Tuning a Helical Minibinder for the CBM2 Domain of Endoglucanase B

The surface covered by this binder was a stretch of strands and loops on the CBM2 domain of Endoglucanase B from Cellulomonas fimi, where exposed tryptophans lay among small polar side chains. Carbohydrate-binding modules of this family typically use such tryptophans to hold sugar rings.

Target sequence: PVTSTPSCTVVYSTNSWNVGFTGSVKITNTGTTPLTWTLGFAFPSGQQVTQGWSATWSQTGTTVTATGLSWNATLQPGQSTDIGFNGSHPGTNTNPASFTVNGEVCG

Starting binder, 86 residues long: NNYYNNLAIFRARGNPSPRELQREIDQLERNIRRQERVLASLADEAAKRPKDAPELKKEIWILTQNIVIHDAFLQEVKAELARLLQ

Modelled complex:
Amino acid sequence: PVTSTPSCTVVYSTNSWNVGFTGSVKITNTGTTPLTWTLGFAFPSGQQVTQGWSATWSQTGTTVTATGLSWNATLQPGQSTDIGFNGSHPGTNTNPASFTVNGEVCG
Amino acid sequence: NNYYNNLAIFRARGNPSPRELQREIDQLERNIRRQERVLASLADEAAKRPKDAPELKKEIWILTQNIVIHDAFLQEVKAELARLLQ
């Protein structure tokens, strides 16, 4: 079976200090139709979202989700949005293994 | 209280060297500068999008509060470094 080319990209970066970090996420619609996104990922090393911006952030256990706000929830082809959060970690801040948009892994 | 817990955890993880404290200061300063750039971007969006301005202003307020908390922690780490260098 042929896997489709991902219609989105997610770029994740952090600034990390001893007890906490800032996560920055850029979501890009690389497809040809409008994308109303729900971001998902799992923290692998005990991280917690403590406060987020530019999205509605939630976390259950290791699973984090984010949805857009009125100005950035739908991305036209080629558009990006930048969202972010502050988090805590127990001393190790390993990046999530992958990110999903609407349940599908983004490249 | 996140501020108290962060400082207590920092000290409990060992006695950081001046070089380790300087690295923490550098990272906290980069974080604050990034968040200040995000604030500027949100203010620009609010000016461009009057229908979204109330929601954008709420995001600005949230992020401003986070910056204040992180600046307080930054100042505590700076004070600790200064004490060690006396």

At the start, the binder's first helix lay against target N18, V19 and P90. Its second and third helices shared target W17 and W53, and the beginning of the third helix covered target W71. All the structures here were modeled, so every effect on binding is a prediction and none is a measurement. Each round applied one or more substitutions to the best design so far and was judged against it.

1. The combination of N6F, D52N, I62S and H70V was predicted to diminish binding and was dropped. In helix 1, binder F6 reached beyond target V19 to W17, G20 and S88. In helix 3, N52 and V70 kept their predecessors' contacts, while S62 replaced packing against target Q51 with hydrogen bonding. Binder Q27 also shifted from target N15 and S16 toward W17. No single substitution could be blamed.

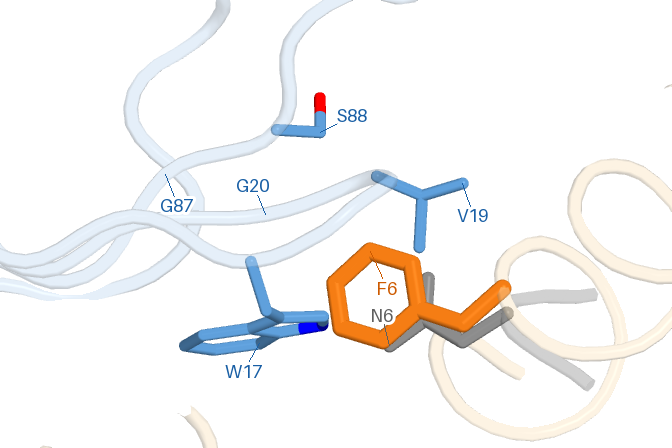
Binder N6F near target W17, V19, G20 and S88, with the old side chain in gray, the new one in orange and target residues in blue. Throughout, dashed lines are the polar contacts of just the one model drawn; the text follows the consensus of the predictions, so the two can differ.

2. N66I, in helix 3, was predicted to boost binding greatly and was carried forward. The asparagine had only grazed target Q51, W53 and N86, whereas isoleucine packed against them. A branched hydrocarbon probably suited the tryptophan's surroundings better than an amide with no hydrogen-bond partner on the target. Nearby, binder H70 gained a hydrogen bond to target N86, although binder Q27 and Q35 lost some hydrogen bonding.

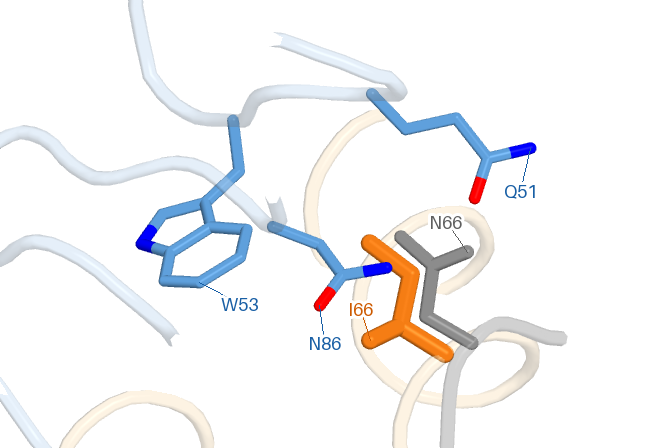
Binder N66I with target Q51, W53 and N86.

3. Also in helix 3, E59S brought a predicted boost in binding and was kept. Glutamate had rested against target S54, L69 and W71. Serine preserved the hydrogen bond to the S54 backbone and touched W53 instead, while binder V38 also came into contact with W53. The shorter side chain may have let the helices settle closer to that ring without giving up the polar link.

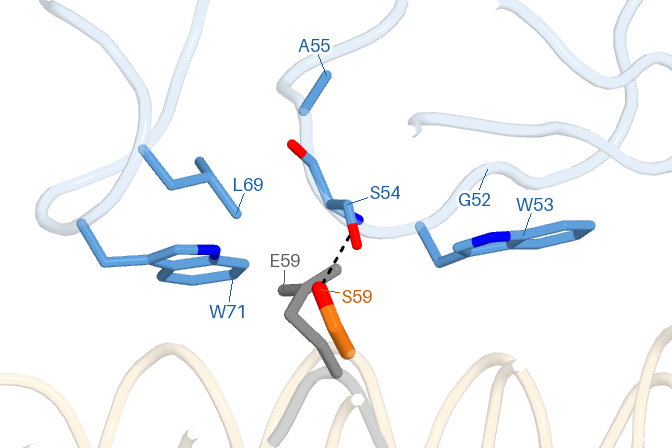
Binder E59S among target W53, S54, L69 and W71.

4. L56I left predicted binding about the same and was not adopted. Leucine and isoleucine both leaned on target W71 from helix 3, suggesting that either shape could cover the ring. Elsewhere, binder E45 met W71 and binder R34 lost its hydrogen bond to target S13.

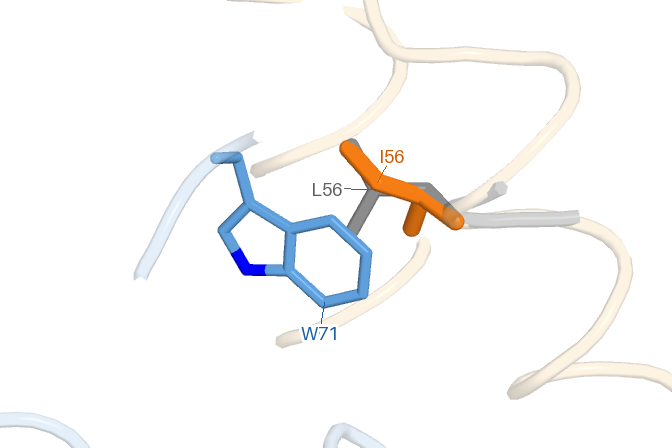
Binder L56I beside target W71.

5. Together, N6Y, Q27E, N31D and I66N were predicted to diminish binding and were discarded. The binder took a different pose, with Y6, E27 and D31 leaving the region around target W17 and V19 for that around W71. The restored binder N66 only brushed the target. Undoing I66 plausibly contributed, but the other substitutions prevented a clean test.

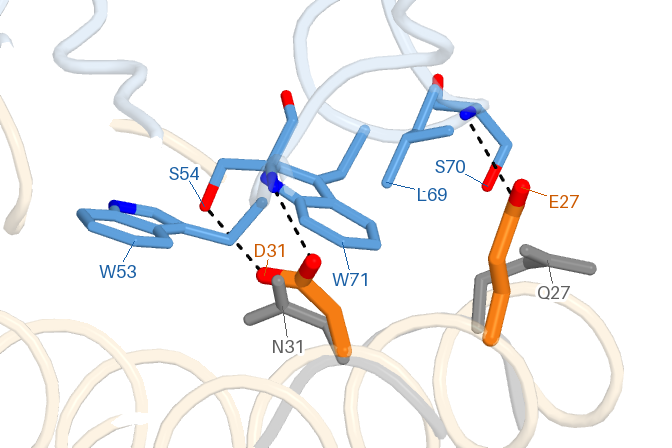
Binder N31D and Q27E near target S54, L69, S70 and W71, with the old binder overlaid on the new pose.

6. With Q27I in helix 2, predicted binding was essentially unchanged, so glutamine stayed. Both side chains lay against target W17. Binder R13 picked up contacts with target N18 and G91, while binder R34 lost its bond to target S13. Making a tryptophan's neighbor more hydrophobic was evidently not enough in itself.

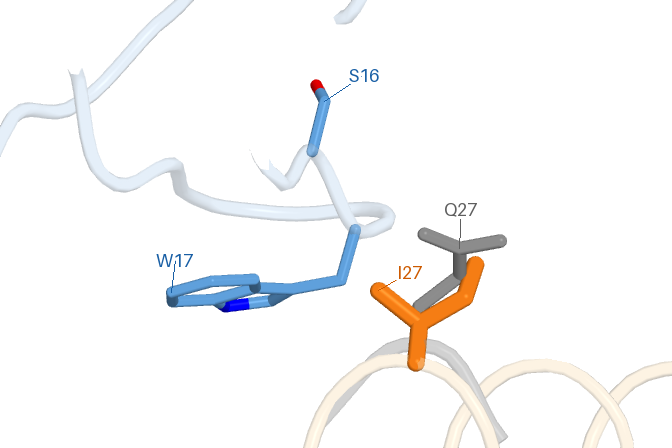
Binder Q27I beside target S16 and W17.

7. T64G made no appreciable difference to predicted binding and was set aside. Neither residue at this helix 3 position made a lasting contact with the target, which probably explained the tolerance. Glycine generally destabilizes helices, but no clear cost appeared here.

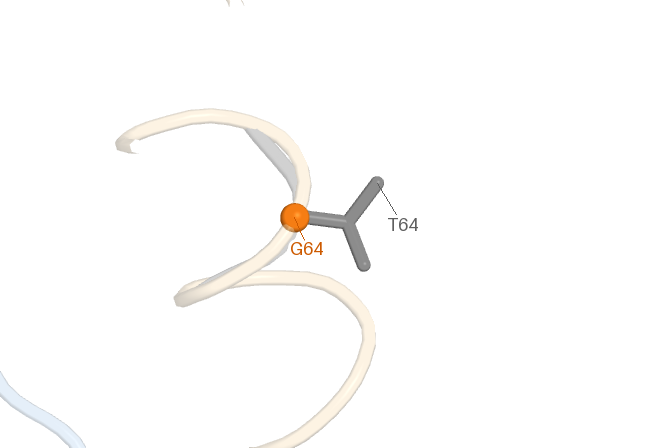
Binder T64G, with no target residue close enough to be drawn.

8. This round combined N6F, Q27E, R34Q and I66N, which were predicted to diminish binding sharply and were rejected. Previously, binder N6 had touched target V19, Q27 had touched W17, R34 had bonded to S13, and I66 had covered Q51, W53 and N86. The variant could not be placed reliably on the target, so its contacts offered no explanation. Loss of I66 was again a reasonable suspect.

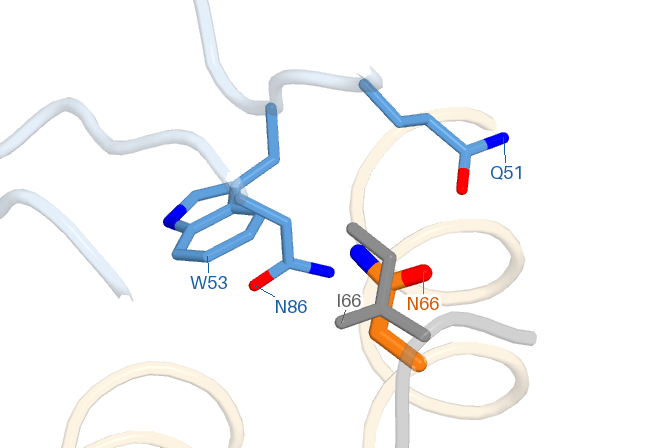
Binder I66N with target Q51, W53 and N86.

9. After R30Q, N31D, I62S and L63Q, predicted binding stayed roughly level, and the set was not kept. The pose nevertheless changed. Binder D31 left target N15, W17 and T22 for W53, S54, L69 and W71, hydrogen bonding to S54. Binder Q63 still met W53, while Q30 and S62 lacked even their predecessors' faint contacts. A similar outcome thus concealed a different interface.

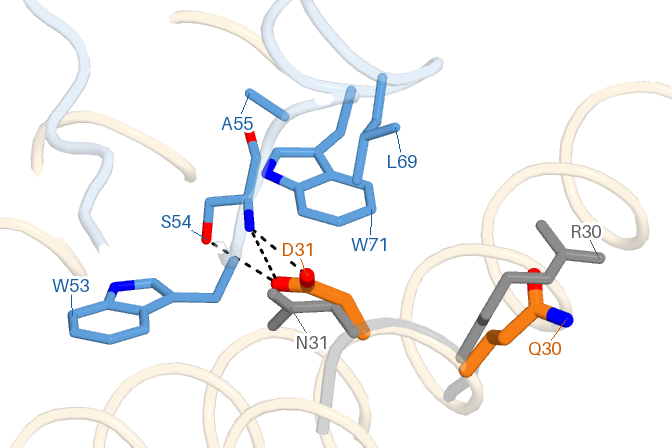
Binder N31D and R30Q with target W53, S54, L69 and W71, the old binder superimposed on the new pose.

10. N6I, R30Q, E55V and L56V were predicted to diminish binding, leaving the best design so far in place. Binder V55 still touched target L69 and W71 but could not reproduce glutamate's hydrogen bonds to S70. Binder I6 and V56 kept their partners, and Q30 gained a bond to target N15. Binder F73, meanwhile, came away from target W17 and V19. Either loss might have mattered, but neither was isolated.

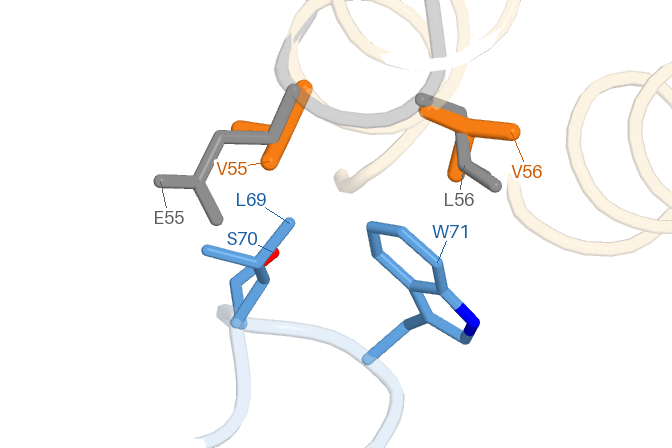
Binder E55V and L56V beside target L69, S70 and W71.

11. Predicted binding held steady with R34Q, which was not retained. Arginine had reached from helix 2 to hydrogen bond with target S13, whereas the shorter glutamine merely skimmed N15. A regained bond between binder Q35 and target T22 may have offset the loss.

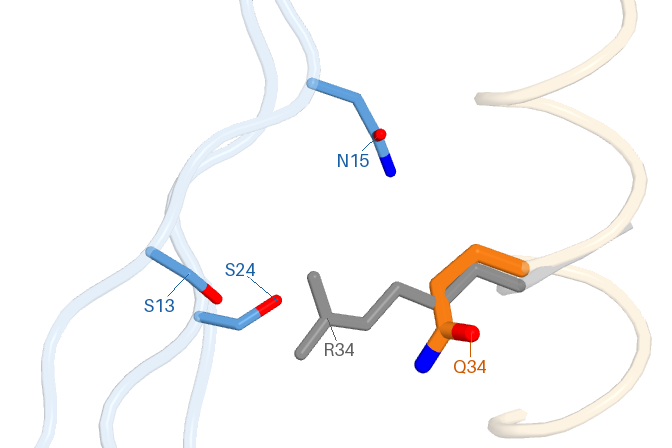
Binder R34Q near target S13, N15 and S24.

12. On its own, H70I was predicted to diminish binding, so histidine remained in helix 3. It had both packed against target W17 and hydrogen bonded to N86. Isoleucine kept only the packing, and binder N31 lost its contact with W17. New contacts from the binder's N-terminus did not make up the difference. The position seemed to favor a side chain that could meet a ring and a polar neighbor at once.

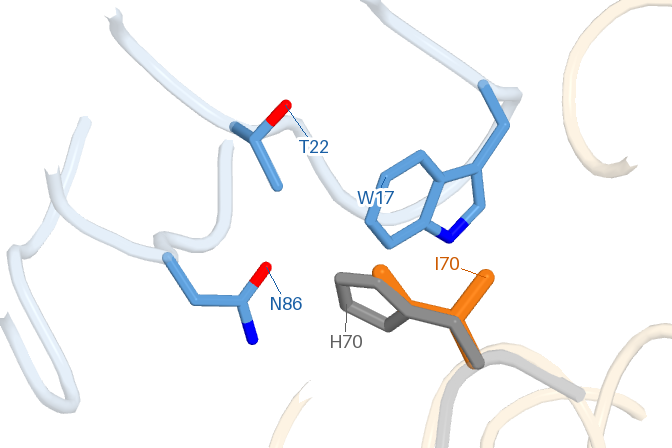
Binder H70I with target W17, T22 and N86.

13. The set N6Q, L56I, L63V and F73Y was predicted to boost binding and became part of the best design so far. Each position kept its target partners: Q6 met V19, I56 met W71, V63 met W53, and Y73 met W17 and V19. Gains appeared along helix 2, where R34 bonded to target N15, Q35 touched W53 and E45 touched W71. Small changes in shape may have improved the overall fit. No substitution could take sole credit, and L56I alone had been neutral.

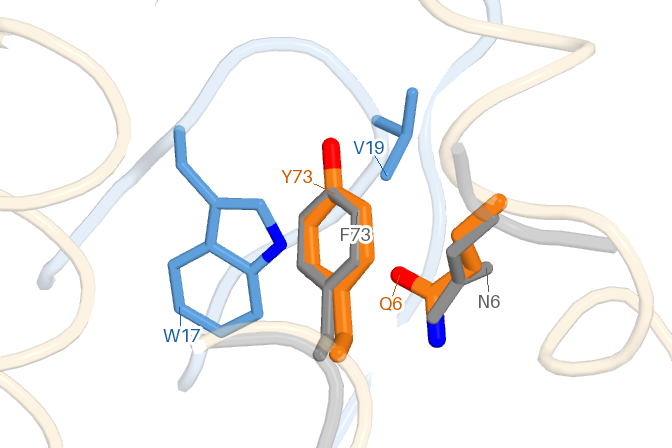
Binder F73Y and N6Q beside target W17 and V19.

14. For F10L, K51D, I56L and I62R, the prediction was greatly diminished binding, and none was kept. In the altered pose, binder L10 lacked phenylalanine's contact with target N18, and L56 no longer reached W71. Binder D51 only grazed that ring, and R62 found no stable partner. Because leucine at binder position 56 had served earlier, the lost aromatic ring or the changed charges seemed likelier causes.

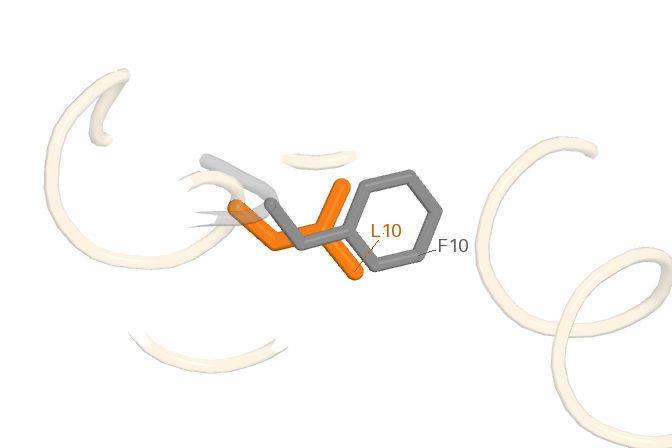
Binder F10L, with the old binder overlaid on the new pose and no target residue near enough to be drawn.

15. E24Y, I56Y, I62Q and V63I were predicted to diminish binding severely and were abandoned. Binder E24 had packed against target W17 and N18 and bonded to the N18 backbone, while I56 and V63 had covered target W71 and W53. The pose changed, and none of the substituted residues held on to the target. The bulky tyrosines may not have fitted the original arrangement, though neither was tried alone.

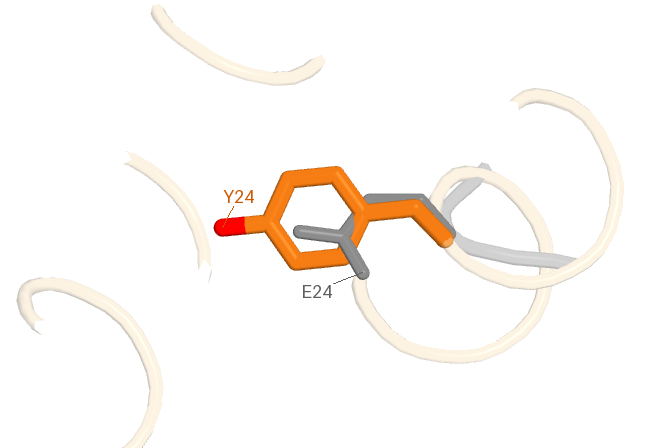
Binder E24Y, with the old binder superimposed on the new pose and no target residue within drawing range.

16. The single substitution N31A was predicted to diminish binding greatly and was rejected. From helix 2, asparagine had packed against target N15 and W17 and hydrogen bonded to T22. Alanine, which is smaller and has no polar group in its side chain, made no lasting contact, and the binder moved. This suggested that N31 helped hold the helix in register.

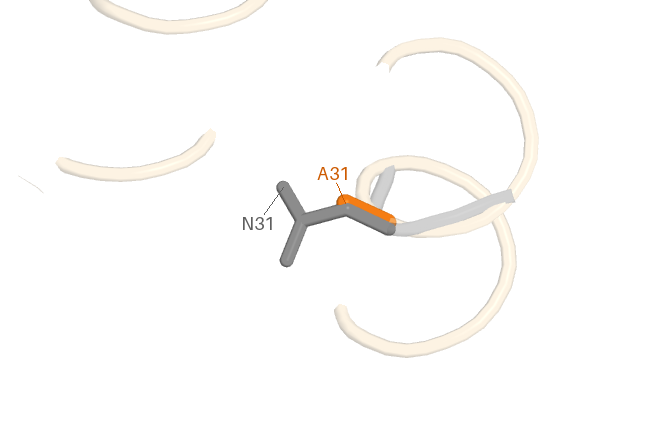
Binder N31A, with the old binder laid over the new pose and no target residue close enough to show.

17. N31E was also predicted to diminish binding greatly, so asparagine stayed. In a different pose, glutamate met target W53, L69 and W71 and bonded to the S54 backbone, in place of the old contacts at N15, W17 and T22. Polarity alone appeared insufficient, and the original site probably preferred a compact, neutral amide. Both sets containing N31D had changed pose too, although round 9 did so without a clear predicted penalty.

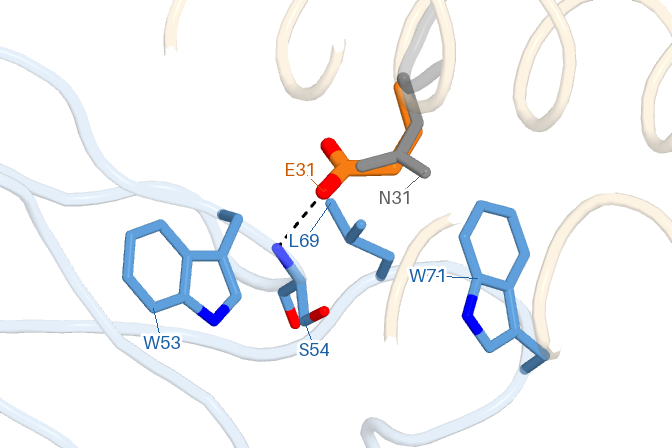
Binder N31E near target W53, S54, L69 and W71, with the old binder overlaid on the new pose.

18. R34L had little effect on predicted binding and was not adopted. Arginine's hydrogen bonds to target S13, N15 and S24 gave way to leucine packing against N15 and T22. The binder's N-terminus gained contacts with target T50 and Q51, while some packing elsewhere lapsed. Taken with R34Q, this implied that the arginine's bonds were replaceable.

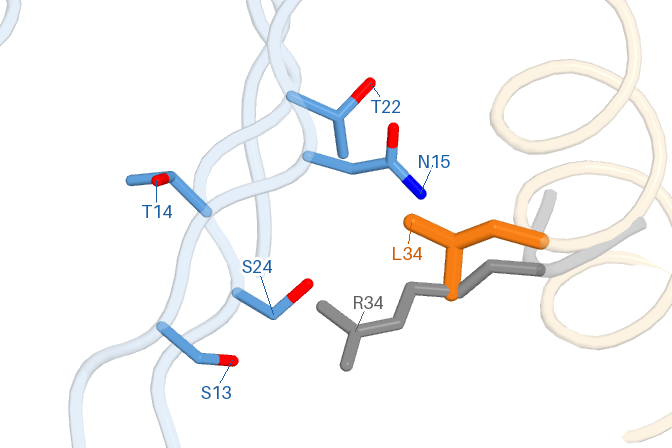
Binder R34L among target S13, N15, T22 and S24.

The best design overall came from round 13 and carried N6Q, L56I, E59S, L63V, N66I and F73Y. It was predicted to bind far better than the starting design, and its interface was modeled with confidence.

Final sequence: NNYYNQLAIFRARGNPSPRELQREIDQLERNIRRQERVLASLADEAAKRPKDAPEIKKSIWIVTQIIVIHDAYLQEVKAELARLLQ

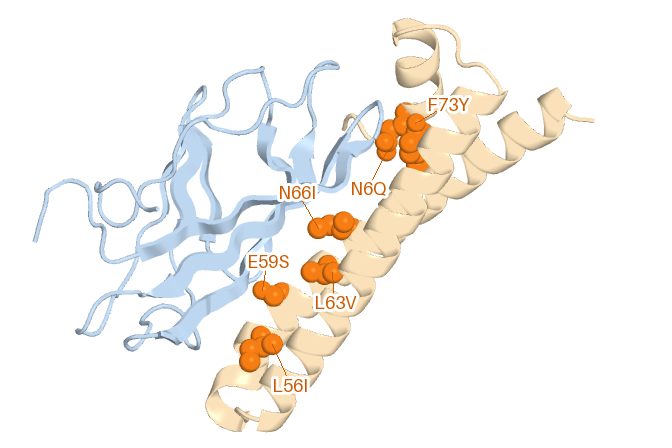
The whole final complex, with the target in pale blue, the binder in pale orange and side chains that differ from the start as orange spheres.

The predictions favored a binder that covered target W17, W53 and W71 while pairing with the polar groups around them. Near W53, the clearest preferences were a branched hydrophobic residue at binder position 66 and a small hydrogen-bonding one at 59, with V63 packing alongside. Near target W17, they favored binder N31 and H70, which combined ring contact with hydrogen bonds to target T22 and N86, respectively.

Other binder positions had less direct support. F10 and E24 met target N18, Q6 and Y73 met V19, and E55 met W71, but these were changed only in groups. Leucine or isoleucine served at binder position 56, and positions 27, 34 and 64 tolerated the single substitutions tried. The predictions argued against shrinking binder N31 or swapping it for glutamate, and against trading H70 for a purely hydrophobic residue. They also disfavored the combinations that returned position 66 to asparagine or replaced F10, E24 or E55.